# Fitting a minibinder to a mixed surface on Crl

This site on the sigma factor-binding protein Crl from Celerinatantimonas poses a problem of mixed chemistry: a binder must cover leucine and phenylalanine side chains while accommodating acidic and basic groups nearby. A 65-residue minibinder is altered here in successive rounds, each starting from the best design so far. All structures and effects on binding are computed predictions rather than measurements.

Target sequence: MSTNWPSHGRLISRFNSLGPYLRKPLSSEKEYFFDCLSECANTRLEPEKREFYGWWLKLNVTEQGCFEYQYWYGFFDQQGNWSEQDIPEQYDESVKKTLLDFYAKLAQETQELEIELLPSPSLDISQVLAA

Starting binder: LPLDVRYAWAKREAKEEIEEELKGINIKIESLRAKLAPSGLIRVLVRVLNKDTGEISEYILYINV

The binder meets Crl mainly through its first helix and first strand. Target residues are labelled as Crl's, and all others belong to the binder.

## The helix face

Round 1 makes the helix changes Val5Phe and Glu13Gln, and predicted binding parallels that of the starting design. Phenylalanine meets the same Crl residues as valine, Leu37 and Phe52, while glutamine gives up a salt bridge to Crl Arg23. Neither change is kept.

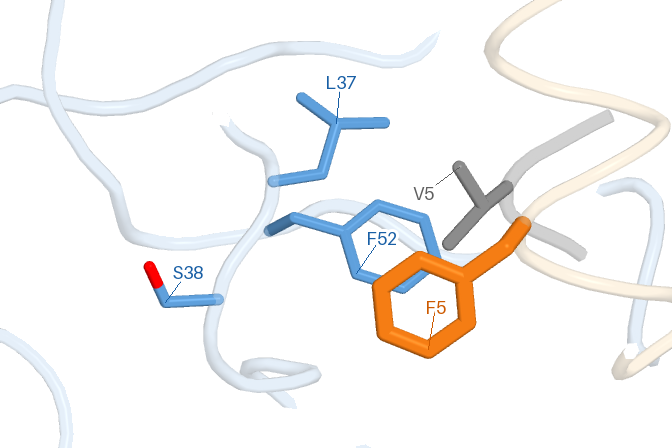
Val5Phe beside Crl Leu37 and Phe52, with the old side chain gray, the new one orange and target residues blue. Throughout, dashed lines are the polar contacts of just the one model drawn; some don't hold up in repeat predictions, and the text doesn't count them.

Round 2 combines Val5Leu, Glu16Lys and Arg33Glu, and the modelled hold is far looser than the starting design's. No reliable pose emerges. Glu16 had paired with Crl Arg23 and the strand's Arg33 with Crl Glu48, so the charge reversals plausibly turn attraction into repulsion.

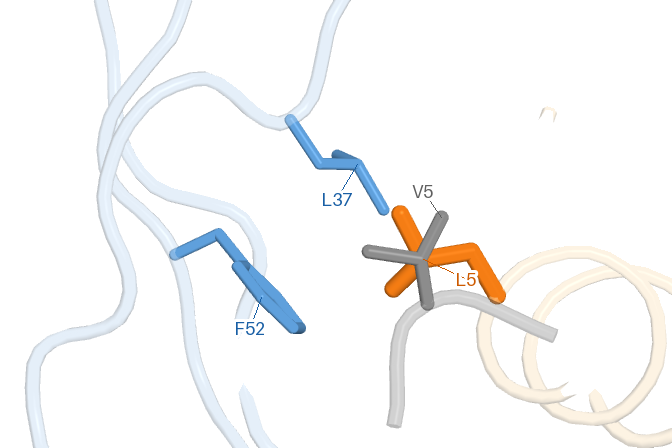
Val5Leu beside Crl Leu37 and Phe52.

Round 3 introduces Ala8Val, Arg12Gln and Glu16Asp, with a large predicted loss in binding. Position 8 exchanges contact with Crl Phe76 for Crl Leu37. Gln12 hydrogen-bonds to Crl Arg23 but lacks arginine's salt bridge to Crl Asp35, and the shorter Asp16 no longer pairs with Crl Arg23.

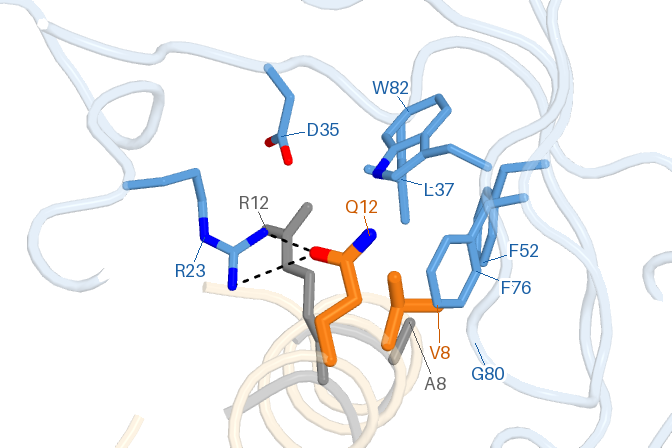
Arg12Gln and Ala8Val among Crl Arg23, Asp35, Phe52 and Phe76.

Round 4 tests Ala8Leu, Lys11Pro and Arg33Ala, and computed binding is far weaker, with no dependable placement. Leucine may crowd the space against Crl Phe52 and Phe76, proline tends to disrupt helices, and both salt-bridge partners of Crl Glu48 are removed.

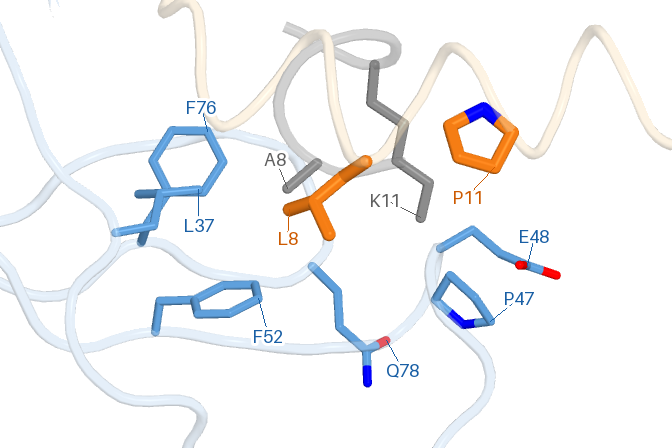
Ala8Leu and Lys11Pro near Crl Glu48, Phe52 and Phe76.

Round 5 pairs Trp9Ile with Ile29Phe, and the variant is predicted to bind better than the starting design. Tryptophan had covered Crl Pro20, Tyr21, Arg23 and Leu37; isoleucine retains only the arginine, and Phe29 on the strand makes no lasting contact. Arg12 loses its salt bridge but meets Crl Leu26, while Glu13 and Glu16 reach Crl Pro25, suggesting that the helix settles differently. Both changes are carried forward.

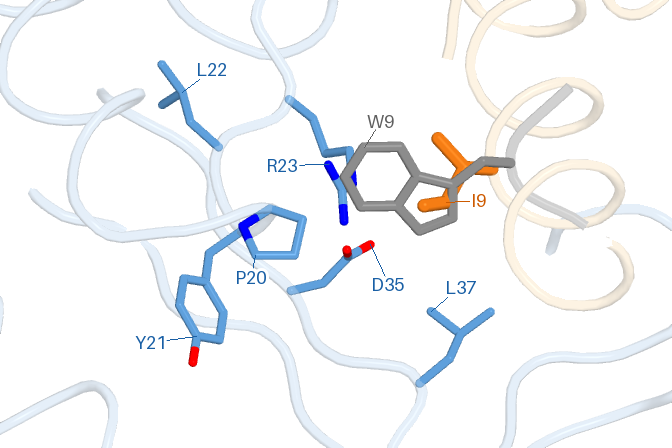
Trp9Ile beside Crl Pro20, Tyr21, Arg23 and Leu37.

## The helix flanks and the first strand

Round 6 makes Val5Ala, Glu16Leu and Ile63Met, and predicted binding roughly matches the best design so far, which stays in place. Ala5 loses Crl Phe52, Leu16 keeps Crl Leu26 but loses Crl Pro25, and position 63, on the third strand, has no persistent target contact.

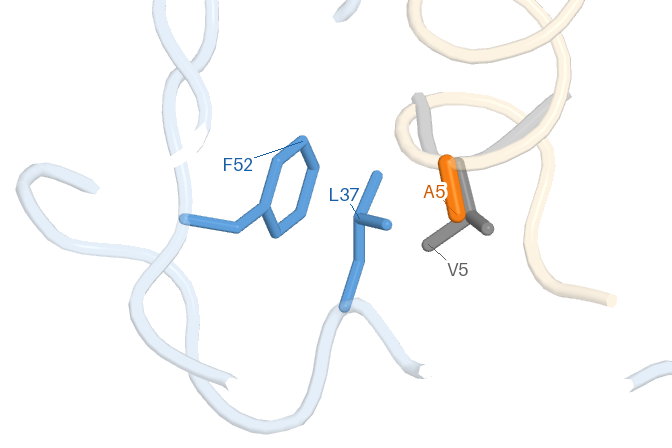
Val5Ala beside Crl Leu37 and Phe52.

Round 7 brings Lys15Pro, Leu32Phe and Arg33Ile, and the modelled hold is far looser. The pose is uncertain, but proline cannot reproduce Lys15's hydrogen bonds to Crl Gln79 and Asn81, nor isoleucine the charge pairing with Crl Glu48. The effect of enlarging the peripheral Leu32 cannot be separated.

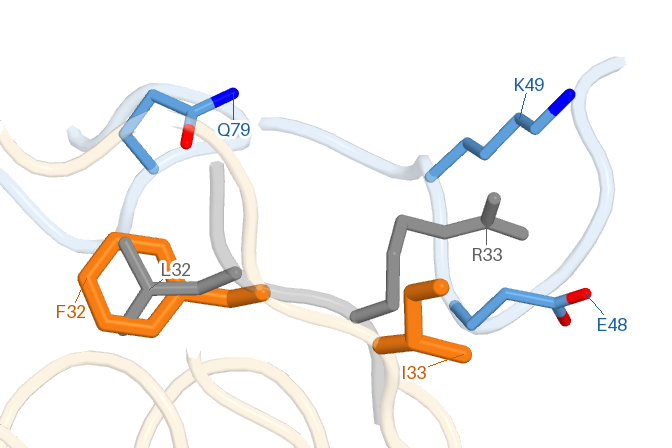
Leu32Phe and Arg33Ile near Crl Glu48, Lys49 and Gln79.

Round 8 combines Val5Ala, Glu16Leu and Phe29Ile for a predicted gain, and all three are kept. Ala5 only grazes Crl Leu37 and Phe52, Leu16 offers Crl Leu26 a nonpolar partner, Ile29 brushes Crl Gln79, and Arg12 regains its salt bridge. This variant differs from round 6 only at positions 29 and 63, whose sparse contacts do little to explain the advantage.

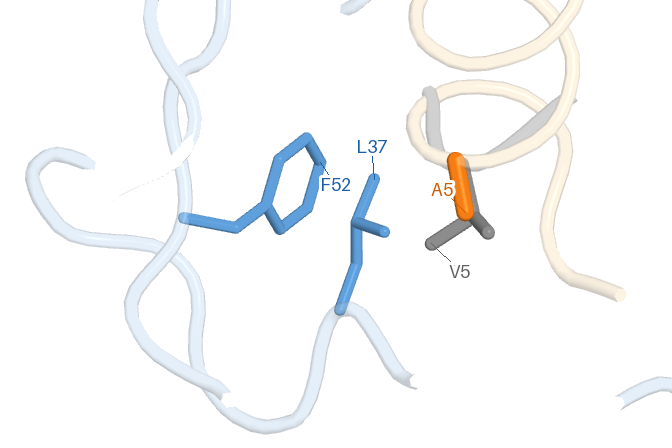
Val5Ala with Crl Leu37 and Phe52.

## The middle of the helix

Round 9 tests Ala8Ile, Lys11Arg and Glu13Asp, and computed binding is far weaker than in the best design so far. Ile8 adds contact with Crl Leu37 and Asp13 recedes from Crl Pro25, while positions 11 and 33 both lose their salt bridges to Crl Glu48. Added nonpolar contact apparently does not compensate.

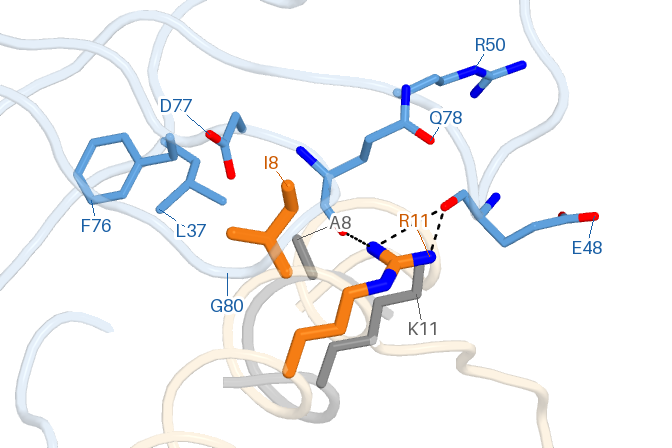
Ala8Ile and Lys11Arg among Crl Leu37, Glu48, Phe76 and Gln78.

Round 10 introduces Arg12Asp, Lys15Thr and Ala34Lys, and the variant is expected to bind far worse. Without a trustworthy pose, the causes are inferred: aspartate would face the like charge of Crl Asp35, and threonine is probably too short for lysine's hydrogen bonds.

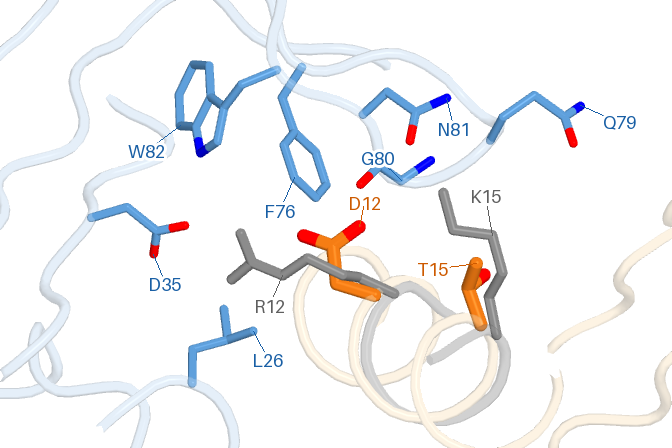
Arg12Asp and Lys15Thr, laid onto the earlier design's pose, near Crl Asp35, Gln79 and Asn81.

Round 11 makes Arg12Ile and Ala34His, and predicted binding falls far below the best design so far. No convincing complex forms in the model. Isoleucine lacks arginine's reach and charge, and histidine may disturb the close approach that lets Ala34's backbone hydrogen-bond to Crl Glu48.

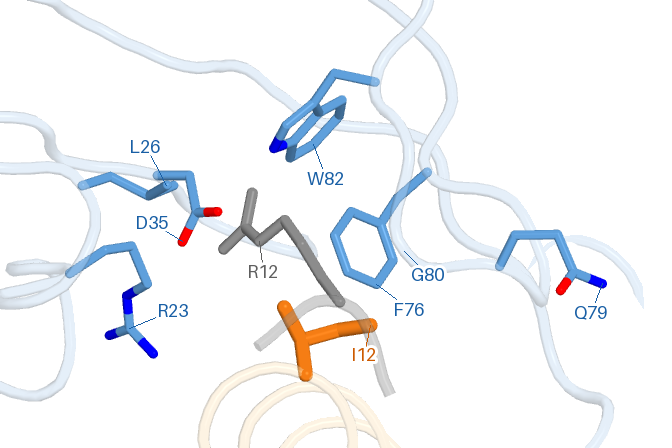
Arg12Ile among Crl Leu26, Asp35 and Phe76.

Round 12 combines Asp4Asn, Arg12Phe and Leu16Val, and the modelled hold is far looser, its geometry unresolved. The changes remove charges that paired with Crl Arg50 and Asp35 and shorten the side chain resting on Crl Leu26; any of these could contribute.

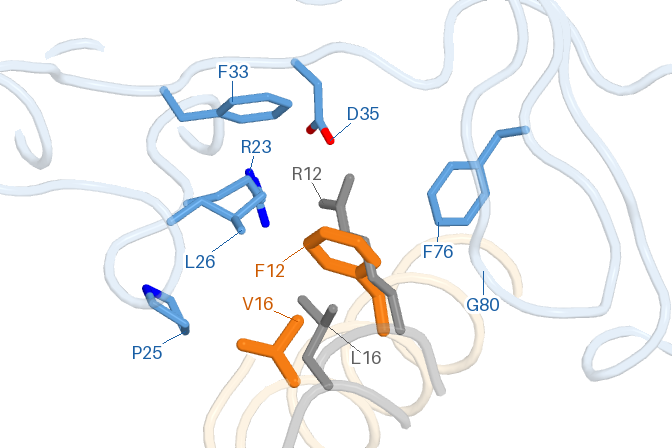
Arg12Phe and Leu16Val near Crl Leu26, Asp35 and Phe76.

Round 13 tries Ile9Ala, Arg12His and Ala34Arg, giving a large predicted loss and no reliable pose. Alanine would cover less of Crl Arg23 and Leu37, mostly neutral histidine is a poor stand-in for arginine, and bulk at position 34 may obstruct the strand.

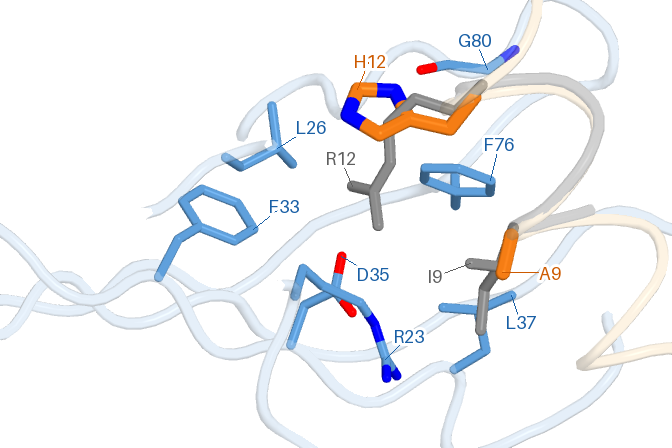
Arg12His and Ile9Ala, laid onto the earlier design's pose, near Crl Arg23, Asp35 and Leu37.

## The edges at Crl Leu26 and Glu48

Round 14 tests Leu16Phe, Ile29Val and Arg33Ile, and computed binding is far weaker. Phe16 lies against both Crl Pro25 and Leu26, but Val29 leaves Crl Gln79 and Ile33 forfeits the salt bridge to Crl Glu48. Arg12's salt bridge and a Lys15 hydrogen bond also disappear, so polar losses may outweigh the added packing.

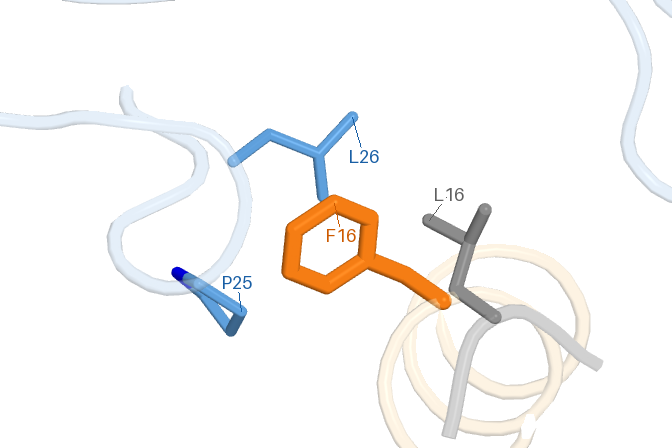
Leu16Phe beside Crl Pro25 and Leu26.

Round 15 pairs Lys11Arg with Arg33His, and the variant is predicted to bind far worse than the best design so far. Arg11 hydrogen-bonds to the backbone of Crl Glu48 and Gln78, yet that glutamate loses both salt bridges and its bond to Ala34. Positive charge at position 11 alone seems insufficient to hold this network together.

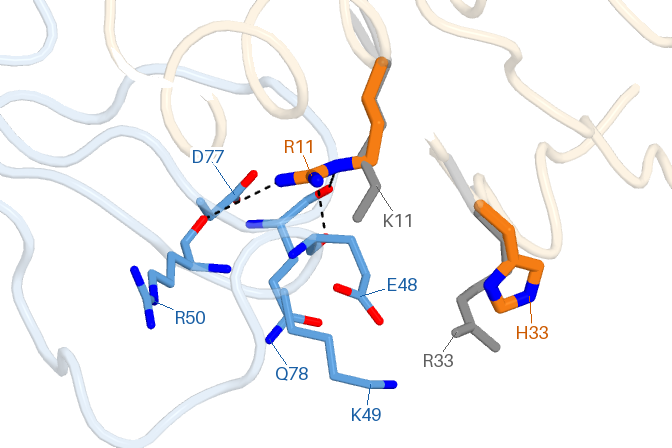
Lys11Arg and Arg33His near Crl Glu48 and Gln78.

Round 16 introduces Lys11Asp and Leu32Trp, yielding a severely compromised binder in the prediction. Tryptophan rests on Crl Gln79 as leucine did. Asp11 places an acid near Crl Glu48, and Arg33 also loses its salt bridge there, consistent with repulsion unsettling this edge.

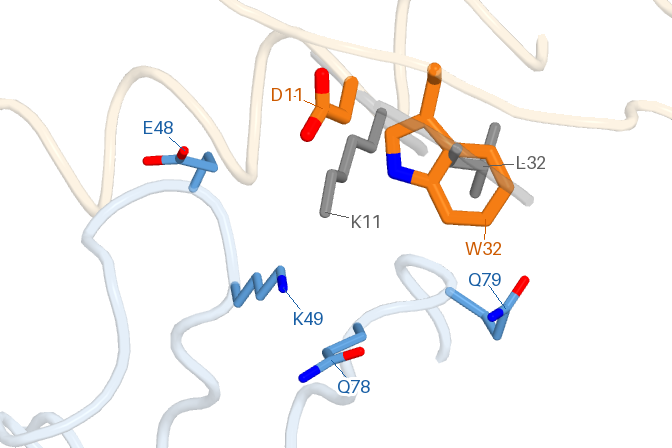
Lys11Asp and Leu32Trp near Crl Glu48 and Gln79.

## The patch at Crl Leu37 and Phe52

Round 17 makes Ala5Val, Leu16Glu and Ile63Leu, and predicted binding underperforms the best design so far. Valine restores packing against Crl Leu37 and Phe52, but Glu16 scarcely reaches Crl Leu26, and Leu63 stays off the interface. Losing the nonpolar partner at position 16 is a plausible cause.

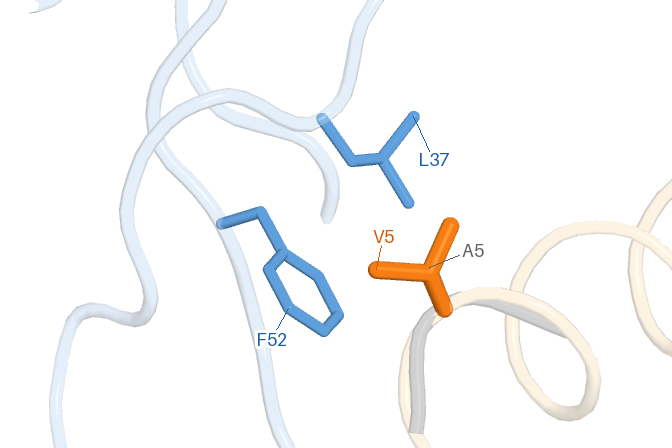
Ala5Val beside Crl Leu37 and Phe52.

Round 18 combines Ala5Val, Glu13Asp and Leu49Phe, and the modelled hold is firmer, so all three are kept. Valine again covers Crl Leu37 and Phe52, now with Leu16 retained. Asp13 only skims Crl Pro25, and Phe49 on the second strand has no stable target contact. Valine's packing may help, but its share is not isolated.

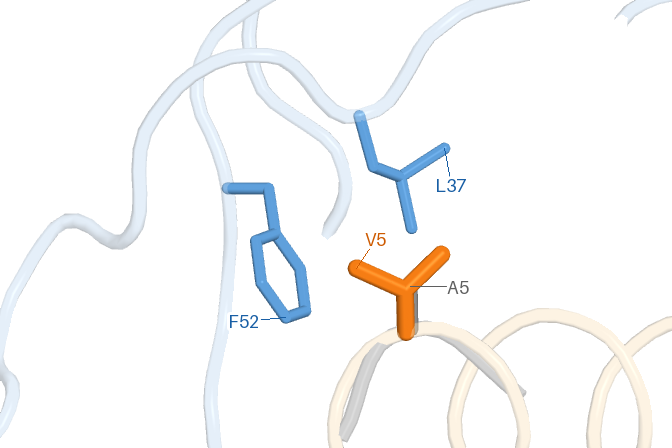
Ala5Val with Crl Leu37 and Phe52.

## The interface as a whole

The round 18 design is the best overall and is predicted to bind far better than the start. It carries Trp9Ile, Glu13Asp, Glu16Leu and Leu49Phe.

Final binder: LPLDVRYAIAKRDAKLEIEEELKGINIKIESLRAKLAPSGLIRVLVRVFNKDTGEISEYILYINV

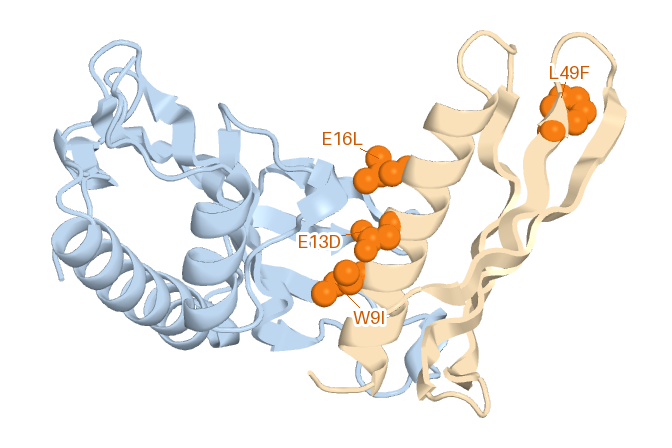
The final complex, with Crl pale blue, the binder pale orange and side chains that differ from the start as orange spheres.

The predictions favor modest nonpolar side chains along the helix: Val5 against Crl Leu37 and Phe52, Ala8 against Crl Phe52 and Phe76, Ile9 against Crl Arg23, and Leu16 against Crl Leu26. Position 5 appears tolerant, whereas every variant enlarging Ala8 fares far worse.

Around these, the favored design sets Asp4 against Crl Arg50, Arg12 against Crl Asp35 and Phe76, and Lys15 against Crl Gln79 and Asn81. Tyr7, Lys11, Arg33 and the backbone of Ala34 converge on Crl Glu48. Because the changes come in groups, individual requirements remain inferences, but the predictions consistently favor keeping the long basic side chains at 11, 12, 15 and 33, and avoiding charge reversals there, proline in the helix, and bulk at positions 8 and 34.